# Editing a minibinder against a lipocalin-family protein

The target is a lipocalin/cytosolic fatty-acid binding domain-containing protein.

Target sequence: MTSTEMKAVKGLDLERYMGRWYEIASFPSRFQPKDGVDTRATYTLNPDGTVHVLNETWNGGKRGFIQGSAYKADPKSDEAKLKVKFFVPPFLPVIPVTGDYWVLYIDPEYQHAVIGQPSRSYLWILSRTAHMEEETYKQLVEKAVEEGYDVSKLHKTPQSDTPPESNTAPDDTKGVWWLKSIFGK

Starting binder: MTLKEALDKIREYVKTDPEFRELFKAFMGYDDDFDIDEFTYENFLKKYGNDGFLISGLKGLVEWLERKKAQ

Every structure and every effect on binding described here is a computational prediction, not a measurement.

## Step 1: Ser56Ala

The Ser56Ala variant is predicted to bind far more weakly than the current lead, the starting design. Ser56, in the binder's fourth helix, lies against target strand residues Val97 and Thr98 and hydrogen-bonds to the Thr98 backbone. With alanine, no reliable binding arrangement emerges, suggesting that the hydroxyl helps anchor the helix.

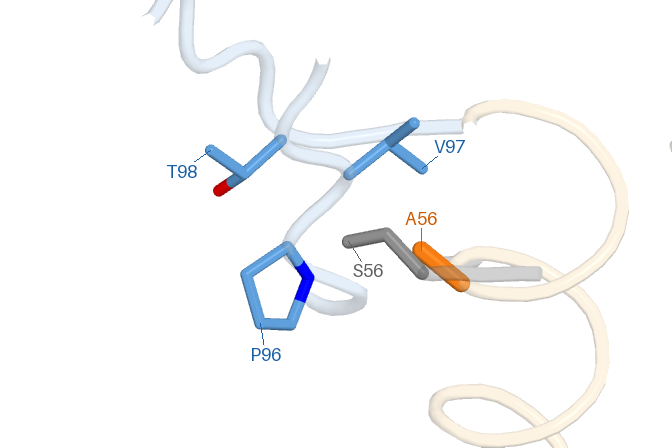
Ser56Ala beside target Pro96, Val97 and Thr98, with the old side chain gray, the new one orange and target residues blue. Here and below, any dashes link polar atoms that lie close in one sampled model; only those that persist from model to model count as bonds in the text.

## Step 2: Phe53Leu

With Phe53Leu, the binder is expected to greatly underperform the current lead. Phe53, also in helix 4, nestles among target Phe31, Phe86, Val97, Thr98, Gly99 and Tyr122. Leucine keeps most of these neighbors but loses Phe86, so it probably underfills a site suited to an aromatic ring.

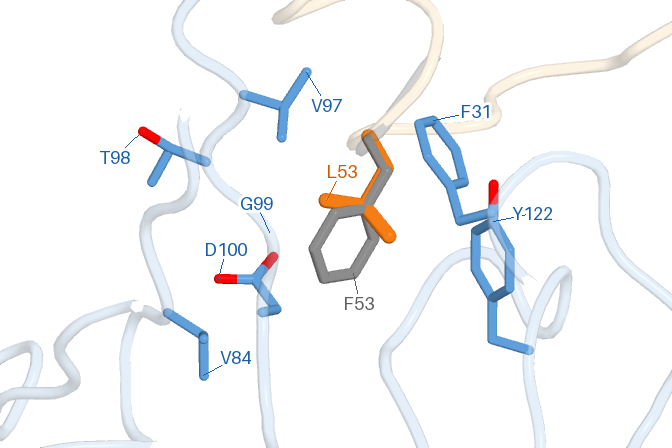
Phe53Leu among target Phe31, Val97, Thr98 and Tyr122.

## Step 3: Tyr48His and Asp51Asn

Tyr48His with Asp51Asn likely makes a much poorer binder than the current lead. Tyr48, in helix 3, only grazes target Arg30 and Ser121, while loop residue Asp51 rests on Ser121 and Tyr122 and hydrogen-bonds to the latter. The variant's placement is uncertain, and either edit could be responsible.

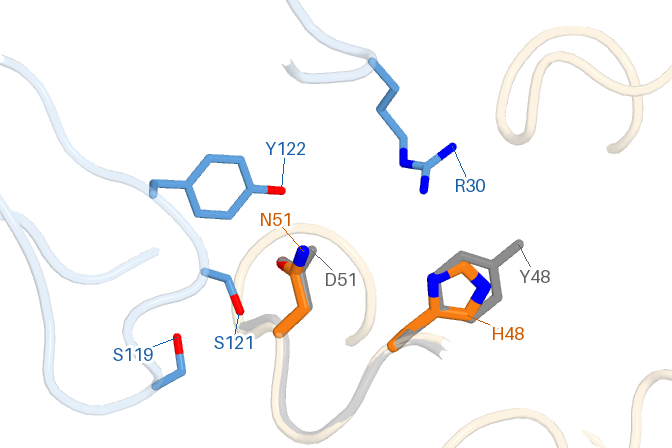
Tyr48His and Asp51Asn overlaid on the earlier pose, near target Arg30, Ser121 and Tyr122.

## Step 4: Phe53His

Predicted binding of the Phe53His variant is far weaker than the current lead's. The fit against target Phe31, Phe86 and Tyr122 gives way to no dependable pose. Histidine is aromatic too, but probably too small and polar for this largely hydrophobic site.

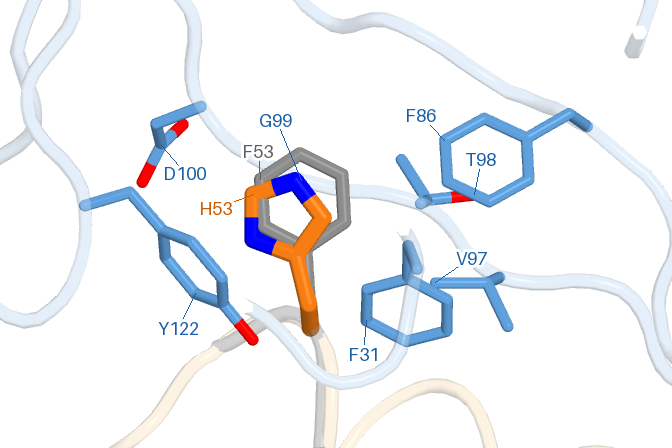
Phe53His near target Phe31, Phe86 and Tyr122.

## Step 5: Asp51Ser

Asp51Ser leaves the modelled binder well behind the current lead, without a convincing position on the target. Serine is shorter than aspartate and uncharged, so it may be unable to maintain the hydrogen bond to target Tyr122.

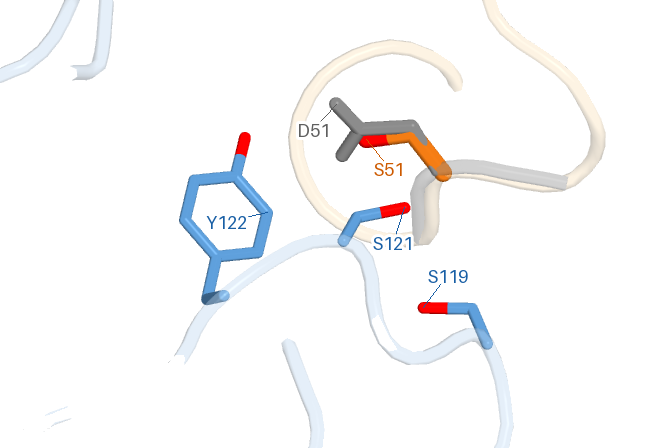
Asp51Ser overlaid on the earlier pose, beside target Ser119, Ser121 and Tyr122.

## Step 6: Asp51Asn and Leu54Val

Asp51Asn with Leu54Val is likely a far poorer binder than the current lead. Leu54, in helix 4, leans on target Arg30, next to the Ser121–Tyr122 patch that Asp51 holds. The variant finds no trustworthy pose. Every replacement of Asp51 so far removes its charge, a plausible common cause, although asparagine is never tested alone.

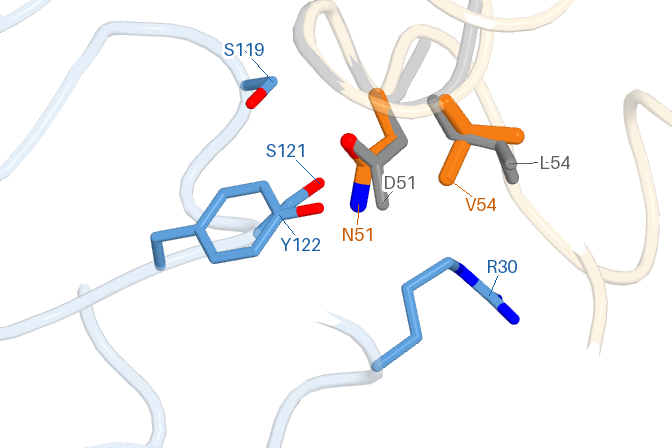
Asp51Asn and Leu54Val overlaid on the earlier pose, near target Arg30, Ser121 and Tyr122.

## Step 7: Asn50Met

The Asn50Met variant has stronger predicted binding than the current lead and replaces it. At this loop position, both asparagine and methionine merely brush target Ser119. Binder Phe27 picks up target Trp178, but the local contacts do not explain the gain.

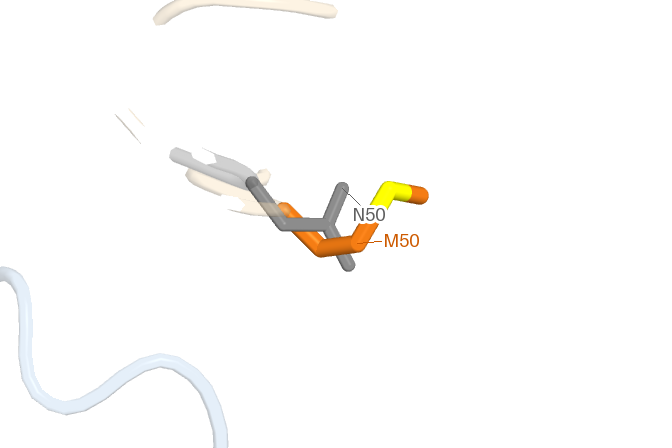
Asn50Met, with no target residue close enough to be drawn.

## Step 8: Ser56Lys and Trp64Tyr

With Ser56Lys and Trp64Tyr, the binder is predicted to fall far short of the current lead, and its placement becomes unreliable. Trp64, in helix 4, has no consistent target contact in the lead, whereas Ser56 bonds to the backbone of target Thr98. A long, charged lysine in that close space is the likelier problem, though the edits are not separated.

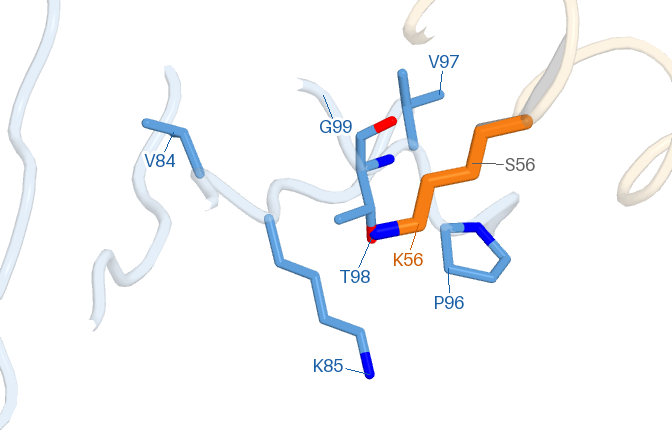
Ser56Lys overlaid on the earlier pose, beside target Val97, Thr98 and Gly99.

## Step 9: Phe53Leu

Phe53Leu, now alongside Met50, likely gives a much poorer binder than the current lead. Leucine still reaches target Phe31, Val97, Gly99 and Tyr122 but misses Phe86 and Thr98. Losing Phe86 in both backgrounds supports the idea that hydrophobicity needs the ring's size and shape here.

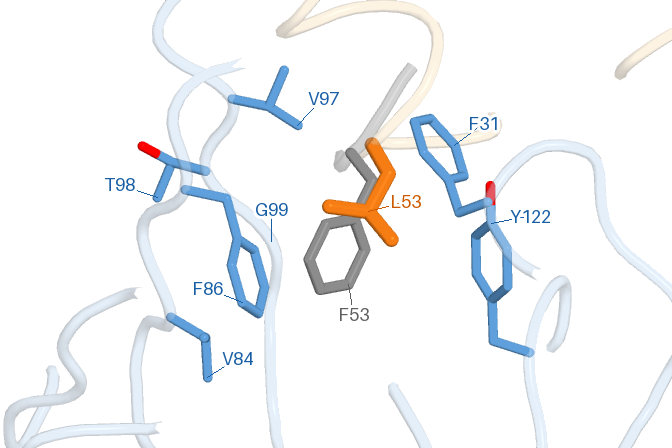
Phe53Leu among target Phe31, Phe86, Thr98 and Tyr122.

## Step 10: Gly29Gln and Gly60Tyr

The variant carrying Gly29Gln and Gly60Tyr is predicted to bind more strongly than the current lead, and both edits are kept. Each glycine makes only glancing contact with the target. Gln29, in a loop, hydrogen-bonds to the backbone of target Arg30 and lies against Arg30, Trp178 and Ser181. Tyr60, in helix 4, covers target Ile95 and Pro96, while binder Phe27 gains Ile95 and Val97. Filling empty space probably helps, but neither edit can be credited alone.

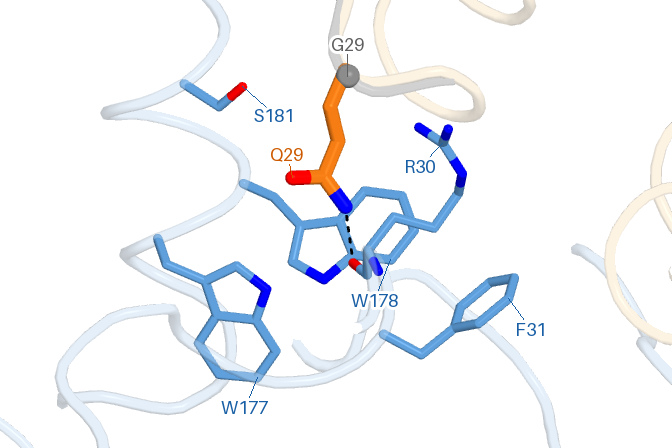
Gly29Gln near target Arg30, Trp178 and Ser181, with the old binder overlaid on the new pose.

## Step 11: Phe27Glu and Phe53Tyr

With Phe27Glu and Phe53Tyr, the binder is expected to greatly underperform the current lead. Phe27, in helix 2, sits against target Phe31, Val88, Ile95 and Val97, an oily surface ill suited to a carboxylate. Tyrosine adds a hydroxyl to the enclosed site of Phe53. Either change might explain why no credible complex forms.

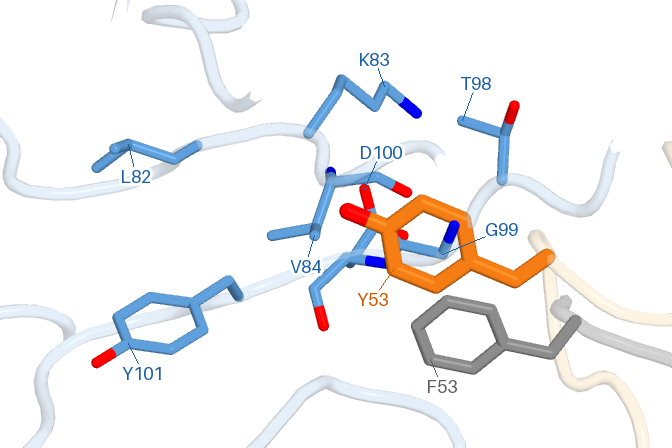
Phe53Tyr overlaid on the earlier pose, near target Val84, Thr98 and Gly99.

## Step 12: Ala26Leu

Ala26Leu likely makes a better binder than the current lead and is carried forward. In helix 2, Ala26 touches target Ile182; leucine instead meets Pro89 and Leu92 as the binder shifts. Binder Leu23 gains target Ile95, and binder Tyr30 gains Phe31 and Gln32. The added nonpolar packing apparently outweighs the hydrogen bonds that binder Met28 and Gln29 lose to target Arg30.

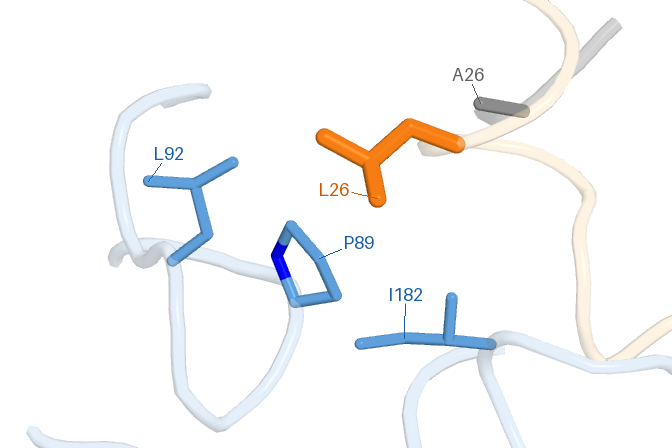
Ala26Leu near target Pro89, Leu92 and Ile182.

## Step 13: Leu54Phe

Binding of the Leu54Phe variant is computed to be far weaker than the current lead's. Phenylalanine keeps leucine's contact with target Arg30 and adds Phe31, so the contacts do not account for the drop. The ring may be too bulky beside binder Phe53.

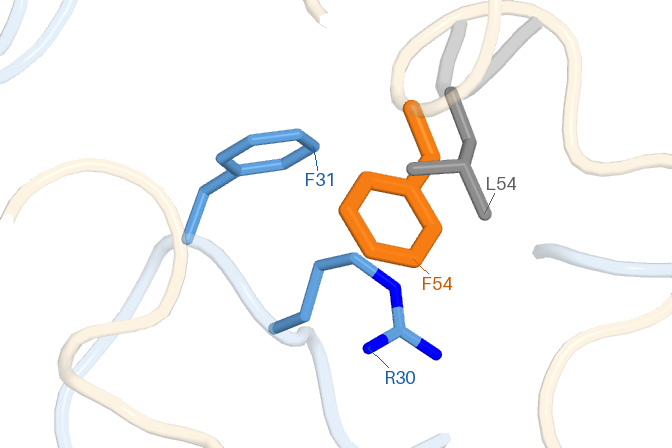
Leu54Phe beside target Arg30 and Phe31.

## Step 14: Tyr48Trp and Phe53Ala

Tyr48Trp with Phe53Ala puts the binder far behind the current lead in the prediction. Trp48 trades packing on target Arg30 for a hydrogen bond from its own backbone to Ser121. Ala53 retains Phe31 and forms a backbone hydrogen bond with Thr98, but loses the rest of the pocket, including Val84, Phe86 and Tyr122. Given the leucine results, the emptied pocket is the likelier cause.

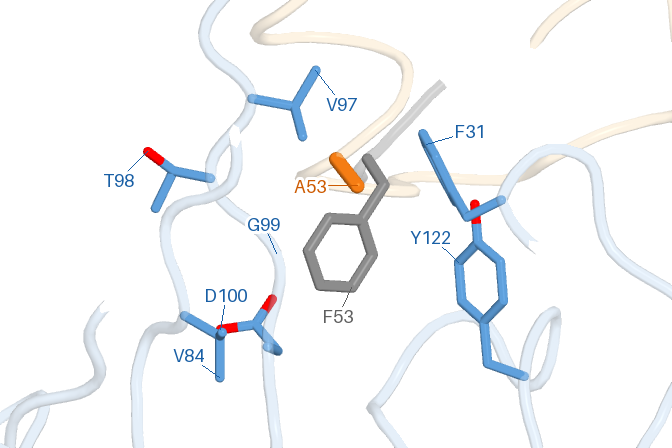
Phe53Ala among target Phe31, Val84, Thr98 and Tyr122.

## Step 15: Tyr30Phe and Phe53Asn

Tyr30Phe with Phe53Asn is likely a much poorer binder than the current lead. The binder's loop residue Tyr30 lies across target Phe31, Gln32, Pro33 and Pro90. The variant moves, neither new residue holds a lasting contact, and binder Asp51 loses the salt bridge it has with target Arg30 in the lead. A small, polar residue at 53 could explain this, though it is not isolated.

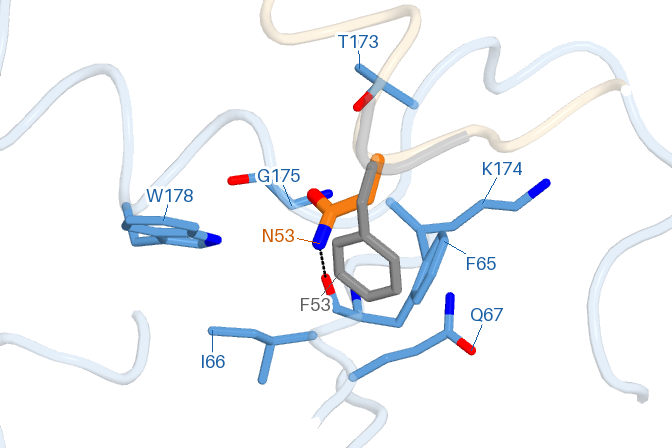
Phe53Asn near target Phe65, Gln67 and Trp178, with the old binder overlaid on the new pose.

## Step 16: Tyr30Trp

The Tyr30Trp variant's predicted binding is on par with that of the current lead, which stays. Tryptophan leaves the patch around target Phe31 and only skims Ile182, and the Asp51 salt bridge disappears. New hydrogen bonds, from binder Leu26 to target Trp178 and from binder Met28 and Gln29 to target Arg30, may compensate.

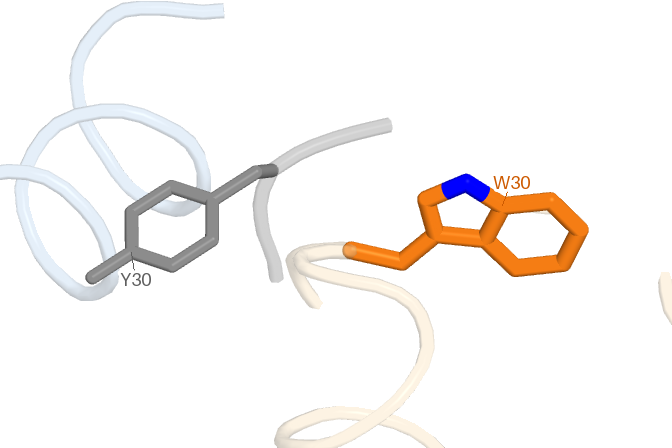
Tyr30Trp, with the old binder overlaid on the new pose and no target residue close enough to be drawn.

## Step 17: Leu26Glu

With Leu26Glu, the binder is predicted to underperform the current lead. Glutamate touches target Pro90 in place of Pro89 and Leu92. The pose shifts, and binder Phe27 and Tyr30 both lose target Phe31. A charged side chain seems a poor match for this hydrophobic loop.

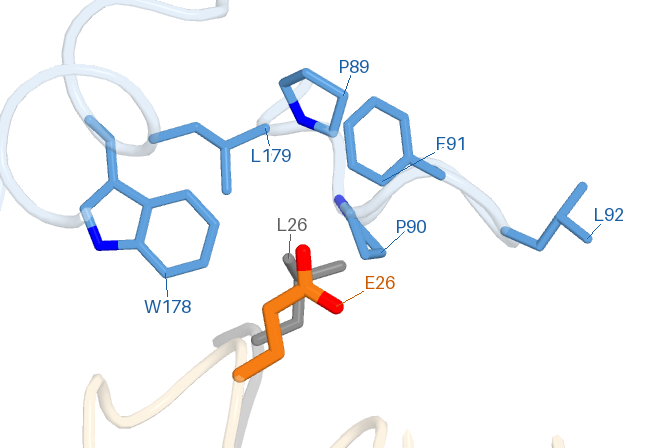
Leu26Glu beside target Pro89, Pro90 and Leu92.

## Step 18: Met50Leu and Leu61Met

Met50Leu with Leu61Met likely gives a poorer binder than the current lead. Position 50 still only grazes target Ser119 and Ser121, and position 61, in helix 4, still rests on Ile95. These nearly unchanged contacts leave the decline unexplained.

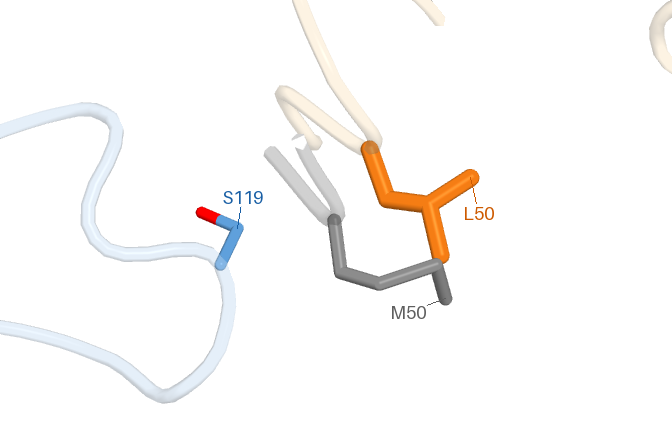
Met50Leu near target Ser119.

## What this target wants from a binder

The best design comes from step 12 and carries Ala26Leu, Gly29Gln, Asn50Met and Gly60Tyr. It is predicted to bind far better than the starting design, with a confidently modelled interface.

Final binder: MTLKEALDKIREYVKTDPEFRELFKLFMQYDDDFDIDEFTYENFLKKYGMDGFLISGLKYLVEWLERKKAQ

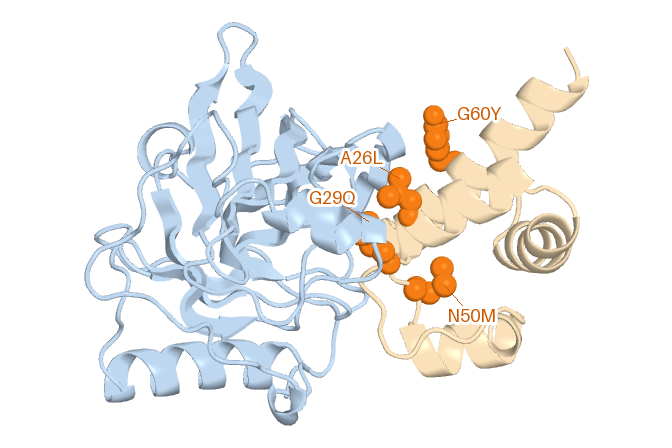
The final complex, with the target pale blue, the binder pale orange and side chains that differ from the start as orange spheres.

The predictions favor phenylalanine at binder position 53, filling the pocket lined by target Phe31, Val84, Phe86, Val97, Thr98, Gly99 and Tyr122. Beside it, they favor short polar anchors: Ser56 for the backbone of target Thr98, and the negatively charged Asp51 for target Tyr122 and Arg30.

Around this core, they favor hydrophobic coverage. Binder Leu23, Phe27, Tyr60 and Leu61 gather around target Ile95, while binder Leu26 meets the Pro89–Leu92 loop and Tyr48 and Leu54 lie against target Arg30. Binder position 30 accepts tyrosine or tryptophan. Met50 is preferred for unclear reasons, and the separate value of Gln29 and Tyr60 is unknown.

The predictions argue against a smaller or more polar residue at binder position 53, removing the Ser56 hydroxyl or the Asp51 carboxylate, enlarging Leu54 to phenylalanine, and placing a negative charge at 26 or, less certainly, at 27.